Client: Which surface of the target does this minibinder cover? The target is the bacterial preprotein translocase subunit TatB.

Target sequence: MKFNKNDDGTYELDVTGYVCPHPQLYTLKCMEKLKDGMIMDVLIDNPSSVESVTQACNGKGYEILETTNPKSGVTALKIQK

Starting binder: SRNYVAEVLKKYGLTEEEFDRIVRRDQKDYQADMARYGKSGPAARMAFELYKKIFAEVVLAVEKAN

Predicted complex (target, then binder):
């Protein structure tokens, strides 16, 4: 599991290998600490966690700007605060 | 790049491997509590507060370094 800031000022949270409720907990805590307007990619490797993170973001008013598959079995959600 | 999660975990006396084992155990316990009671138990809620604190510190470490 890793959390980093990219050169362009966006963030990346890798929660691959974990299942509910951990991806959601870590995503929400990281987003809570980011400034308004900041963008984070969260990397997730199971569909159930993608669903729970999506629902949690909707409930907090965070926008999912893009969903991609950077490699087999991995979903990247680009989330804006 | 730096492993900020490992740096923060070191302050708690944890390696990444130890943390992963704890989290995987807690995932099993959480699923059992949800199946039996329909909600998380007291121990799971305390563990979640610790994980939230760890990740809050990770975000601060990234911000300080960048």
């Amino acid at each position: 599991m890793k959390f980093n800031k990219n050169d362009d000022g966006t963030y990346e949270l890798d929660v691959t290998g974990y299942v509910c409720p951990h991806p959601q907990l870590y995503t929400l805590k990281c987003m809570e600490k980011l400034k308004d307007g900041m963008i984070m990619d969260v990397l997730i490797d199971n569909p159930s966690s993608v669903e729970s993170v999506t629902q949690a973001c909707n409930g907090k008013g965070y926008e999912i700007l893009e969903t991609t598959n950077p490699k087999s079995g991995v979903t990247a959600l680009k989330i804006q605060k | 790049s730096r492993n900020y999660v490992a740096e923060v975990l070191k302050k708690y006396g944890l390696t990444e491997e130890e943390f992963d084992r704890i989290v995987r155990r807690d995932q099993k316990d959480y699923q059992a509590d949800m199946a039996r009671y329909g909600k998380s138990g007291p121990a799971a809620r305390m563990a979640f507060e610790l994980y939230k604190k760890i990740f809050a510190e990770v975000v601060l470490a990234v911000e300080k370094a960048n």

Consultant: The binder's second helix lies along the target's loop around Tyr18 to Pro21. Its third follows the target's helix from His22 to Lys33 and reaches the strand residues Phe3, Lys5 and Tyr11. All structures and outcomes here are computed, not measured.

Client: The first step combines V23A and V59T. Should I worry that they wreck binding?

Consultant: Yes, binding is predicted to worsen greatly. In the starting design, our baseline, binder Val23 rests against target Tyr18 and His22, and binder Val59 against target Phe3, Cys30 and Lys33. The variant has no reliable placement. Both mutations remove nonpolar surface, so either could be responsible.

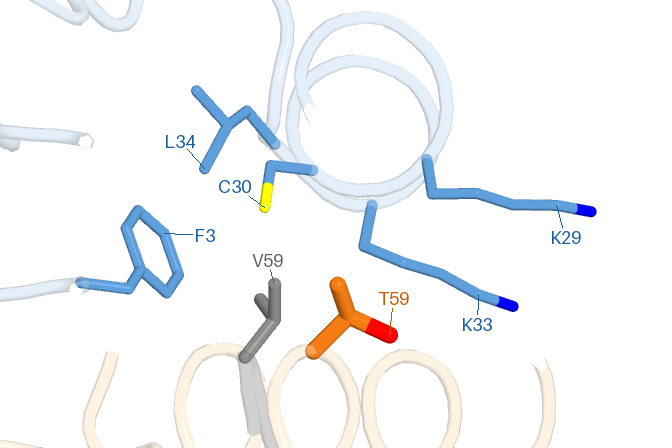
V59T, with the old side chain gray, the new one orange, and target residues including Phe3, Cys30 and Lys33 blue. Dashes in these pictures mark polar contacts in a single prediction; a bond that most other predictions lack is treated as absent in the text.

Client: Does V59T alone make the association less stable?

Consultant: Yes, far less stable in the prediction, with no dependable binding geometry. Threonine is about valine's size but swaps a methyl for a hydroxyl. Burying that polar group beside target Phe3 and Cys30 probably strips it of water without compensation.

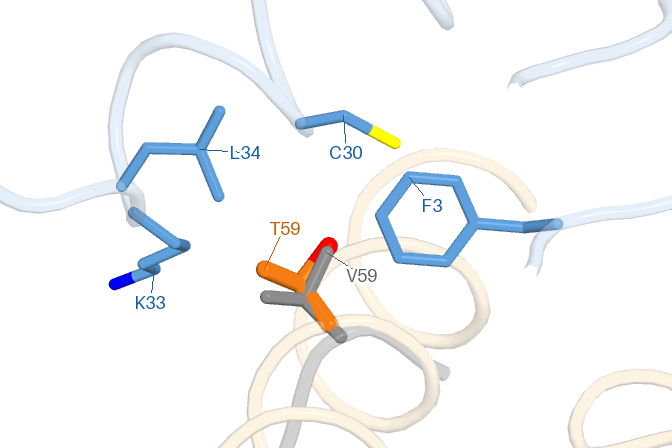
V59T beside target Phe3, Cys30, Lys33 and Leu34.

Client: With Q27N and F55L, does the binder become less sticky?

Consultant: No, it is predicted to become stickier, and this is the new baseline. In the third helix, Leu55 keeps phenylalanine's contacts with target Met1 and Tyr26 and adds Lys29 and Cys30. In the second, the shorter Asn27 gives up glutamine's hydrogen bond to the target's Val19 backbone and only grazes that region. Binder Arg24 also loses its bond to the target's Gly17 backbone. A better leucine fit may outweigh those losses, but neither mutation is tested alone.

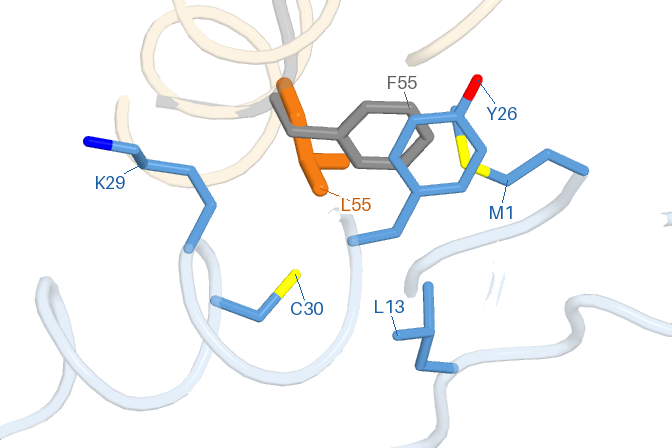
F55L among target Met1, Tyr26, Lys29 and Cys30.

Client: Should E63R go into the affinity-maturation round?

Consultant: No, it is expected to undermine binding. Glu63, late in the binder's third helix, hydrogen-bonds to target Tyr11. Arginine still touches that ring but bonds to the target's Lys33 backbone instead, and comes close to target Lys35. The lost bond and the neighboring positive charges probably outweigh the new contacts.

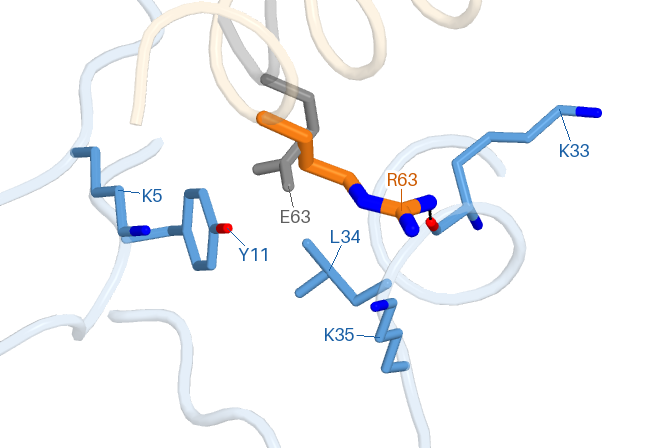
E63R near target Tyr11, Lys33 and Lys35.

Client: Hypothetically, would N27Y with V59W make binding worse or better?

Consultant: Much worse, by prediction, and the binder's position becomes uncertain. Asn27 skims target Val19 through His22, while Val59 nestles against target Phe3, Cys30 and Lys33. A large ring could crowd either site.

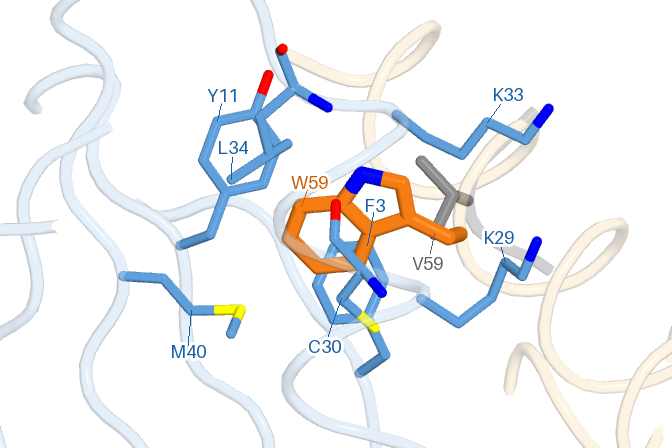
V59W overlaid on the earlier design's pose, near target Phe3, Cys30 and Lys33.

Client: I'm worried D20E with A56M might ruin binding. Should I be?

Consultant: Yes, predicted binding falls sharply, leaving no trustworthy arrangement. Binder Asp20 hydrogen-bonds to target Tyr18, and binder Ala56 brushes target Lys29 and Lys33. Methionine may be too long there, though this step cannot separate the two mutations.

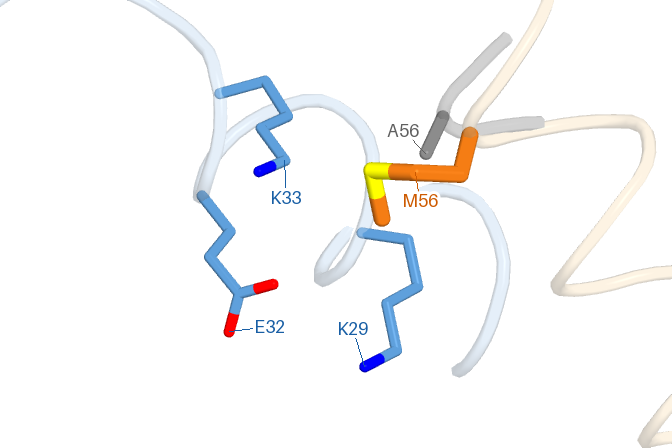
A56M beside target Lys29, Glu32 and Lys33.

Client: Do D20N and F48Y destabilize the association?

Consultant: Yes, the modelled association is far less stable and its geometry unclear. D20N removes the charge from the partner of target Tyr18. F48Y adds a hydroxyl to a third-helix ring lying on target Pro21 and Leu25, a nonpolar patch that may tolerate it poorly. Either could matter.

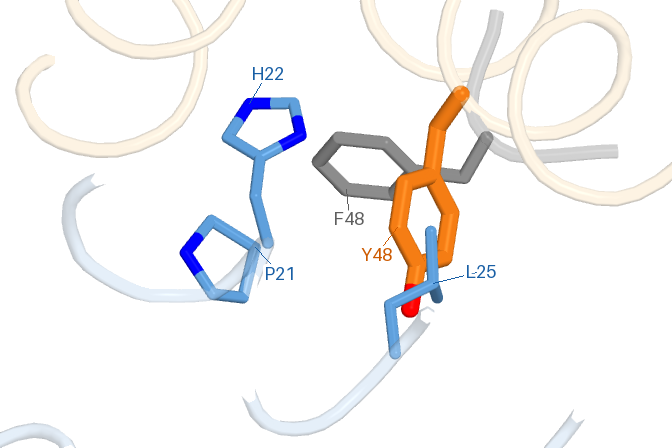
F48Y superimposed on the earlier design's pose, with target Pro21, His22 and Leu25.

Client: On the present baseline, does V59T make the binder less sticky?

Consultant: Yes, it is computed to be far less sticky, again without a credible placement. Asn27 and Leu55 do not rescue it, which supports the idea that the site by target Phe3 and Cys30 needs a nonpolar partner.

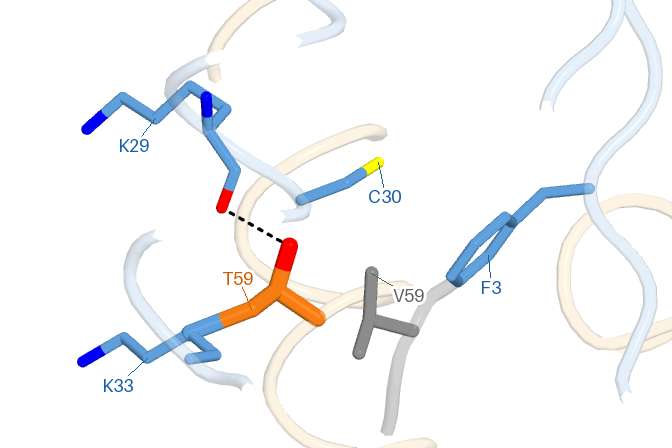
V59T with target Phe3, Lys29, Cys30 and Lys33.

Client: Do V5I and Q31V belong in affinity maturation?

Consultant: No, they are predicted to weaken binding severely. Val5, in the first helix, touches target Met1, and Gln31, in the second, hydrogen-bonds to the target's Cys20 backbone. Isoleucine adds bulk, and a valine side chain cannot make that bond. With no firm structure for the variant, the cause stays open.

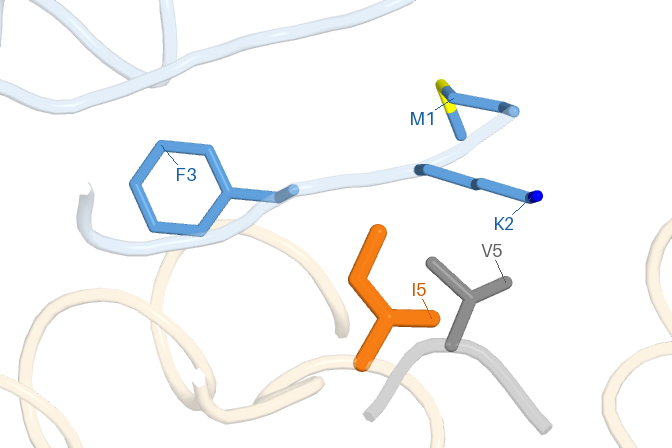
V5I next to target Met1, Lys2 and Phe3.

Client: Would N66Y make this a worse binder or a better one?

Consultant: Far worse, in the prediction. The binder's terminal residue leans on target Lys5 as either asparagine or tyrosine. Elsewhere, binder Tyr51 loses target Leu25, while binder Arg24 and Phe48 gain contacts. These changes don't explain so large a drop.

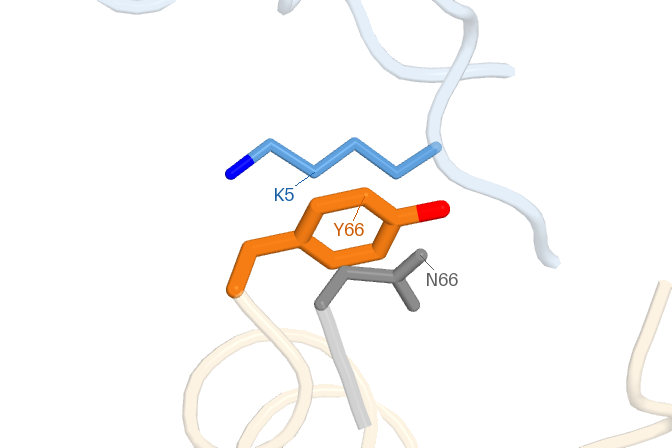
N66Y beside target Lys5.

Client: Should I be concerned about F19M with Q31V?

Consultant: Yes, binding is expected to suffer badly, and no clear docking emerges. Binder Phe19 only grazes target Tyr18 and Tyr26. Both steps containing Q31V remove the amide that bonds to target Cys20, making it a suspect, although it is never isolated.

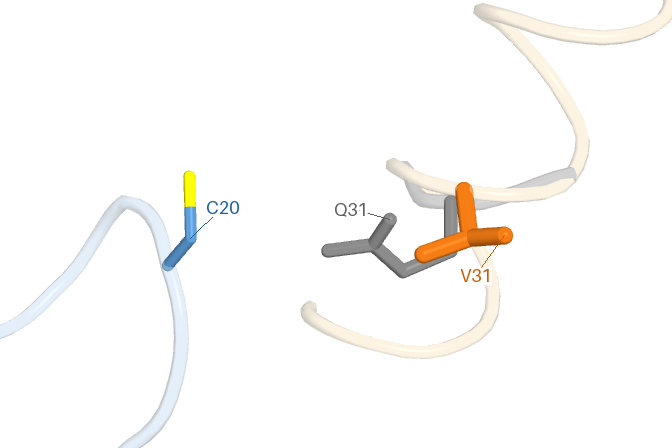
Q31V placed on the earlier design's pose, beside target Cys20.

Client: Is the complex less stable with Y4D and D20Y?

Consultant: Yes, predicted stability drops steeply, and the new contacts are uncertain. Binder Tyr4 lightly touches target Phe3 and Asn4, and aspartate replaces its ring with a charge. D20Y puts a bulky ring where a small carboxylate bonds to target Tyr18. Either might disturb the fit.

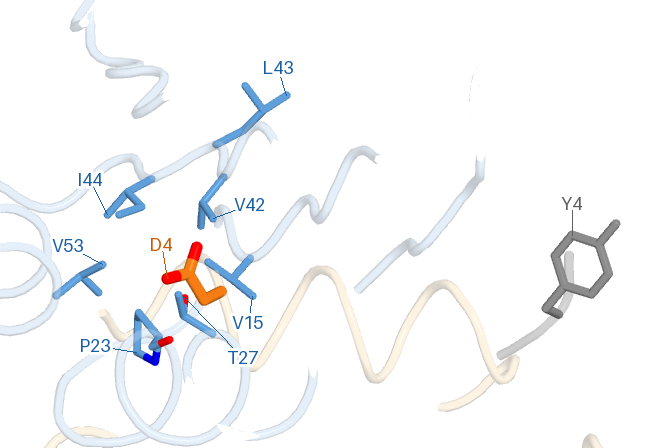
Y4D laid onto the earlier design's pose, with target residues including Val15, Pro23 and Ile44.

Client: Can you tell me whether F48Y with E63L costs stickiness?

Consultant: It costs a great deal, as modelled, and the binder cannot be placed reliably. Leucine cannot keep Glu63's hydrogen bond to target Tyr11, and tyrosine again brings a hydroxyl to the ring facing target Pro21 and Leu25. Both sites may now have mismatched polarity.

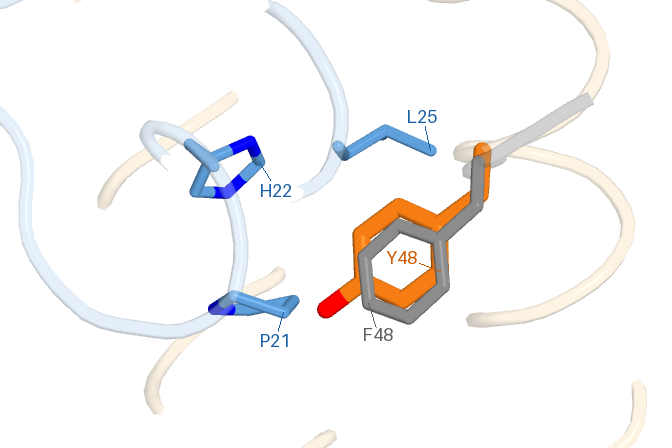
F48Y near target Pro21, His22 and Leu25.

Client: Should D20E by itself go into the maturation round?

Consultant: Yes, it is predicted to boost binding, and it joins the baseline. In the second helix, Asp20's hydrogen bond to target Tyr18 gives way to faint contact between Glu20 and target Met1 and Tyr18, so the contacts don't explain the gain. The result does point to A56M as the likely problem in the earlier pair.

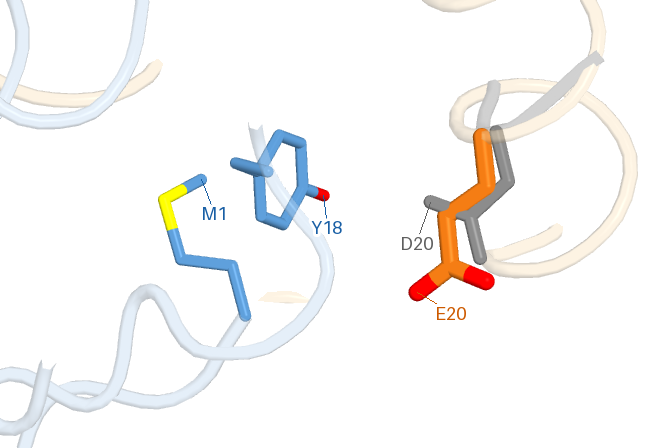
D20E with target Met1 and Tyr18.

Client: Suppose D26N comes with E63R. Better or worse?

Consultant: Worse, the prediction says. Binder position 26 has no lasting target contact as either residue. Arg63 again trades the hydrogen bond to target Tyr11 for one to the Lys33 backbone and approaches Lys35. That mirrors E63R alone, so arginine is the likelier cause.

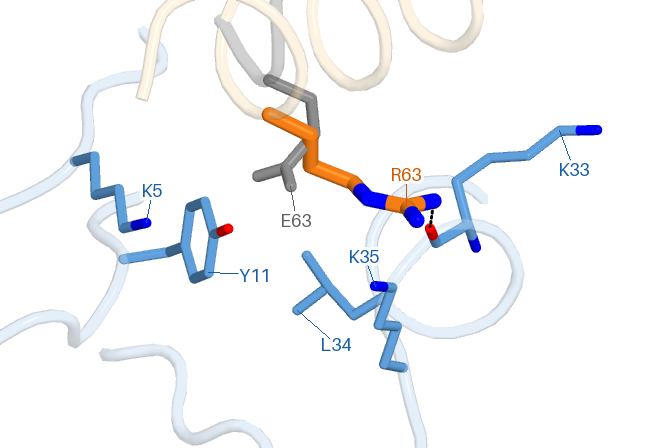
E63R among target Lys5, Tyr11, Lys33 and Lys35.

Client: Could Y30W with Y51I wreck binding?

Consultant: Yes, a large loss is predicted, with no convincing bound structure. Binder Tyr30 sits on target Pro21, and binder Tyr51 spans target His22, Leu25 and Tyr26. Tryptophan may crowd the first site, while isoleucine may cover too little of the second.

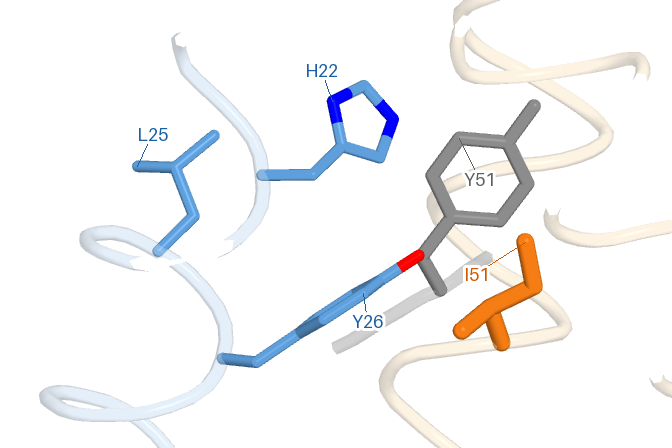
Y51I facing target His22, Leu25 and Tyr26.

Client: Do D26N and L60E make the association less stable?

Consultant: No, it is computed to become more stable, and both enter the baseline. Position 26 still makes no steady contact. Neither does Leu60 in the third helix, but Glu60 lies against target Lys33 and forms a salt bridge with it. That charge pairing plausibly explains the gain, though L60E is not tested alone.

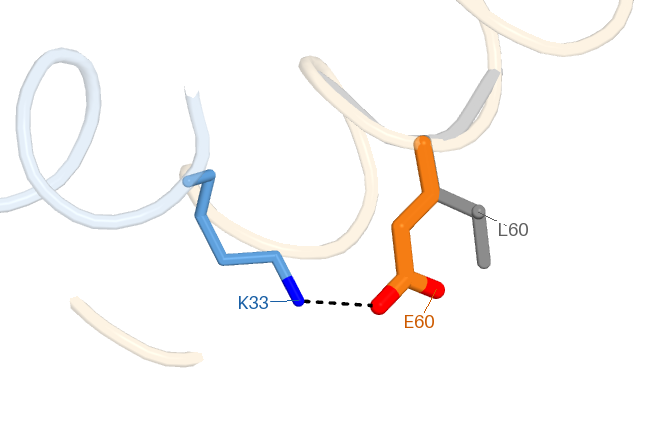
L60E beside target Lys33.

Client: With Y30W and E63R, is the binder less sticky?

Consultant: Yes, much less by prediction, and its placement is unresolved. The mutations enlarge the ring on target Pro21 and remove the carboxylate bonded to target Tyr11. E63R costs less on earlier baselines, suggesting that tryptophan adds to the damage.

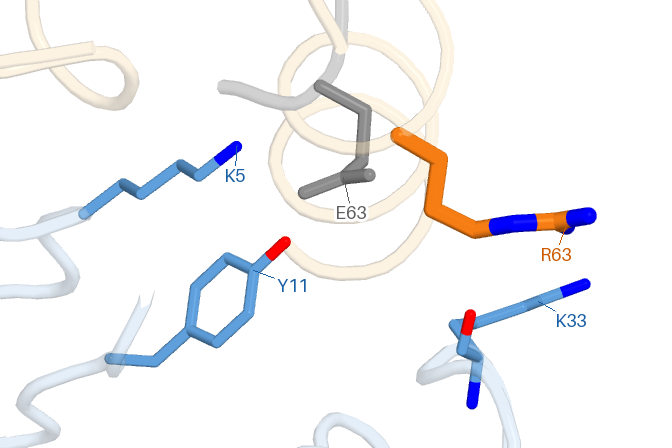
E63R with target Lys5, Tyr11 and Lys33.

Client: Is Y30W alone worth taking into affinity maturation?

Consultant: No, it is expected to undermine binding heavily. Trp30 keeps tyrosine's contact with target Pro21 and adds His22, but the binder shifts. Despite gains elsewhere, its Val5, Val23 and Phe48 lose target Lys2, His22 and Pro21, respectively. The larger ring seems to displace packing across the interface.

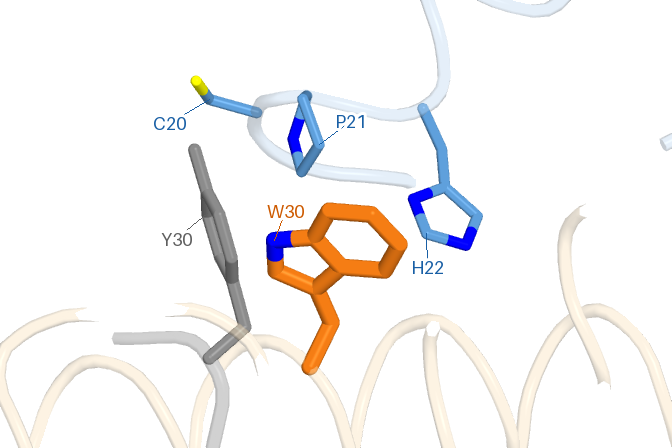
Y30W near target Cys20, Pro21 and His22.

Client: Which design comes out best overall?

Consultant: The one carrying D20E, D26N, Q27N, F55L and L60E. It is predicted to bind far better than the start, with a confidently modelled interface.

Its sequence: SRNYVAEVLKKYGLTEEEFERIVRRNNKDYQADMARYGKSGPAARMAFELYKKILAEVVEAVEKAN

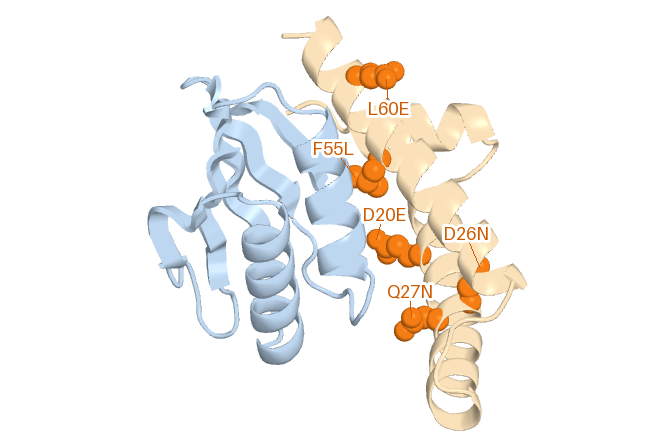
The whole final complex, with the target pale blue, the binder pale orange, and side chains that differ from the start as orange spheres.

Client: So what does this target want from a binder?

Consultant: The predictions favor a closely fitted, largely nonpolar face on the third helix: Phe48 on target Pro21 and Leu25, Tyr51 across target His22, Leu25 and Tyr26, Leu55 by target Tyr26 and Cys30, and Val59 against target Phe3 and Cys30. The evidence is clearest for Val59, where even threonine is costly.

Around that face they favor polar partners, with Glu63 bonding to target Tyr11 and Glu60 pairing with target Lys33. On the second helix, they favor glutamate over aspartate at position 20 and tyrosine over tryptophan at 30. In the best design, Asn27 also hydrogen-bonds to target His22, and Gln31 to the target's Cys20 backbone.

They argue against a hydroxyl at binder position 59, arginine at 63 near target Lys35, and tyrosine at 66. Methionine at 56, tyrosine at 48 and valine at 31 also look unfavorable, though each appears only alongside another mutation.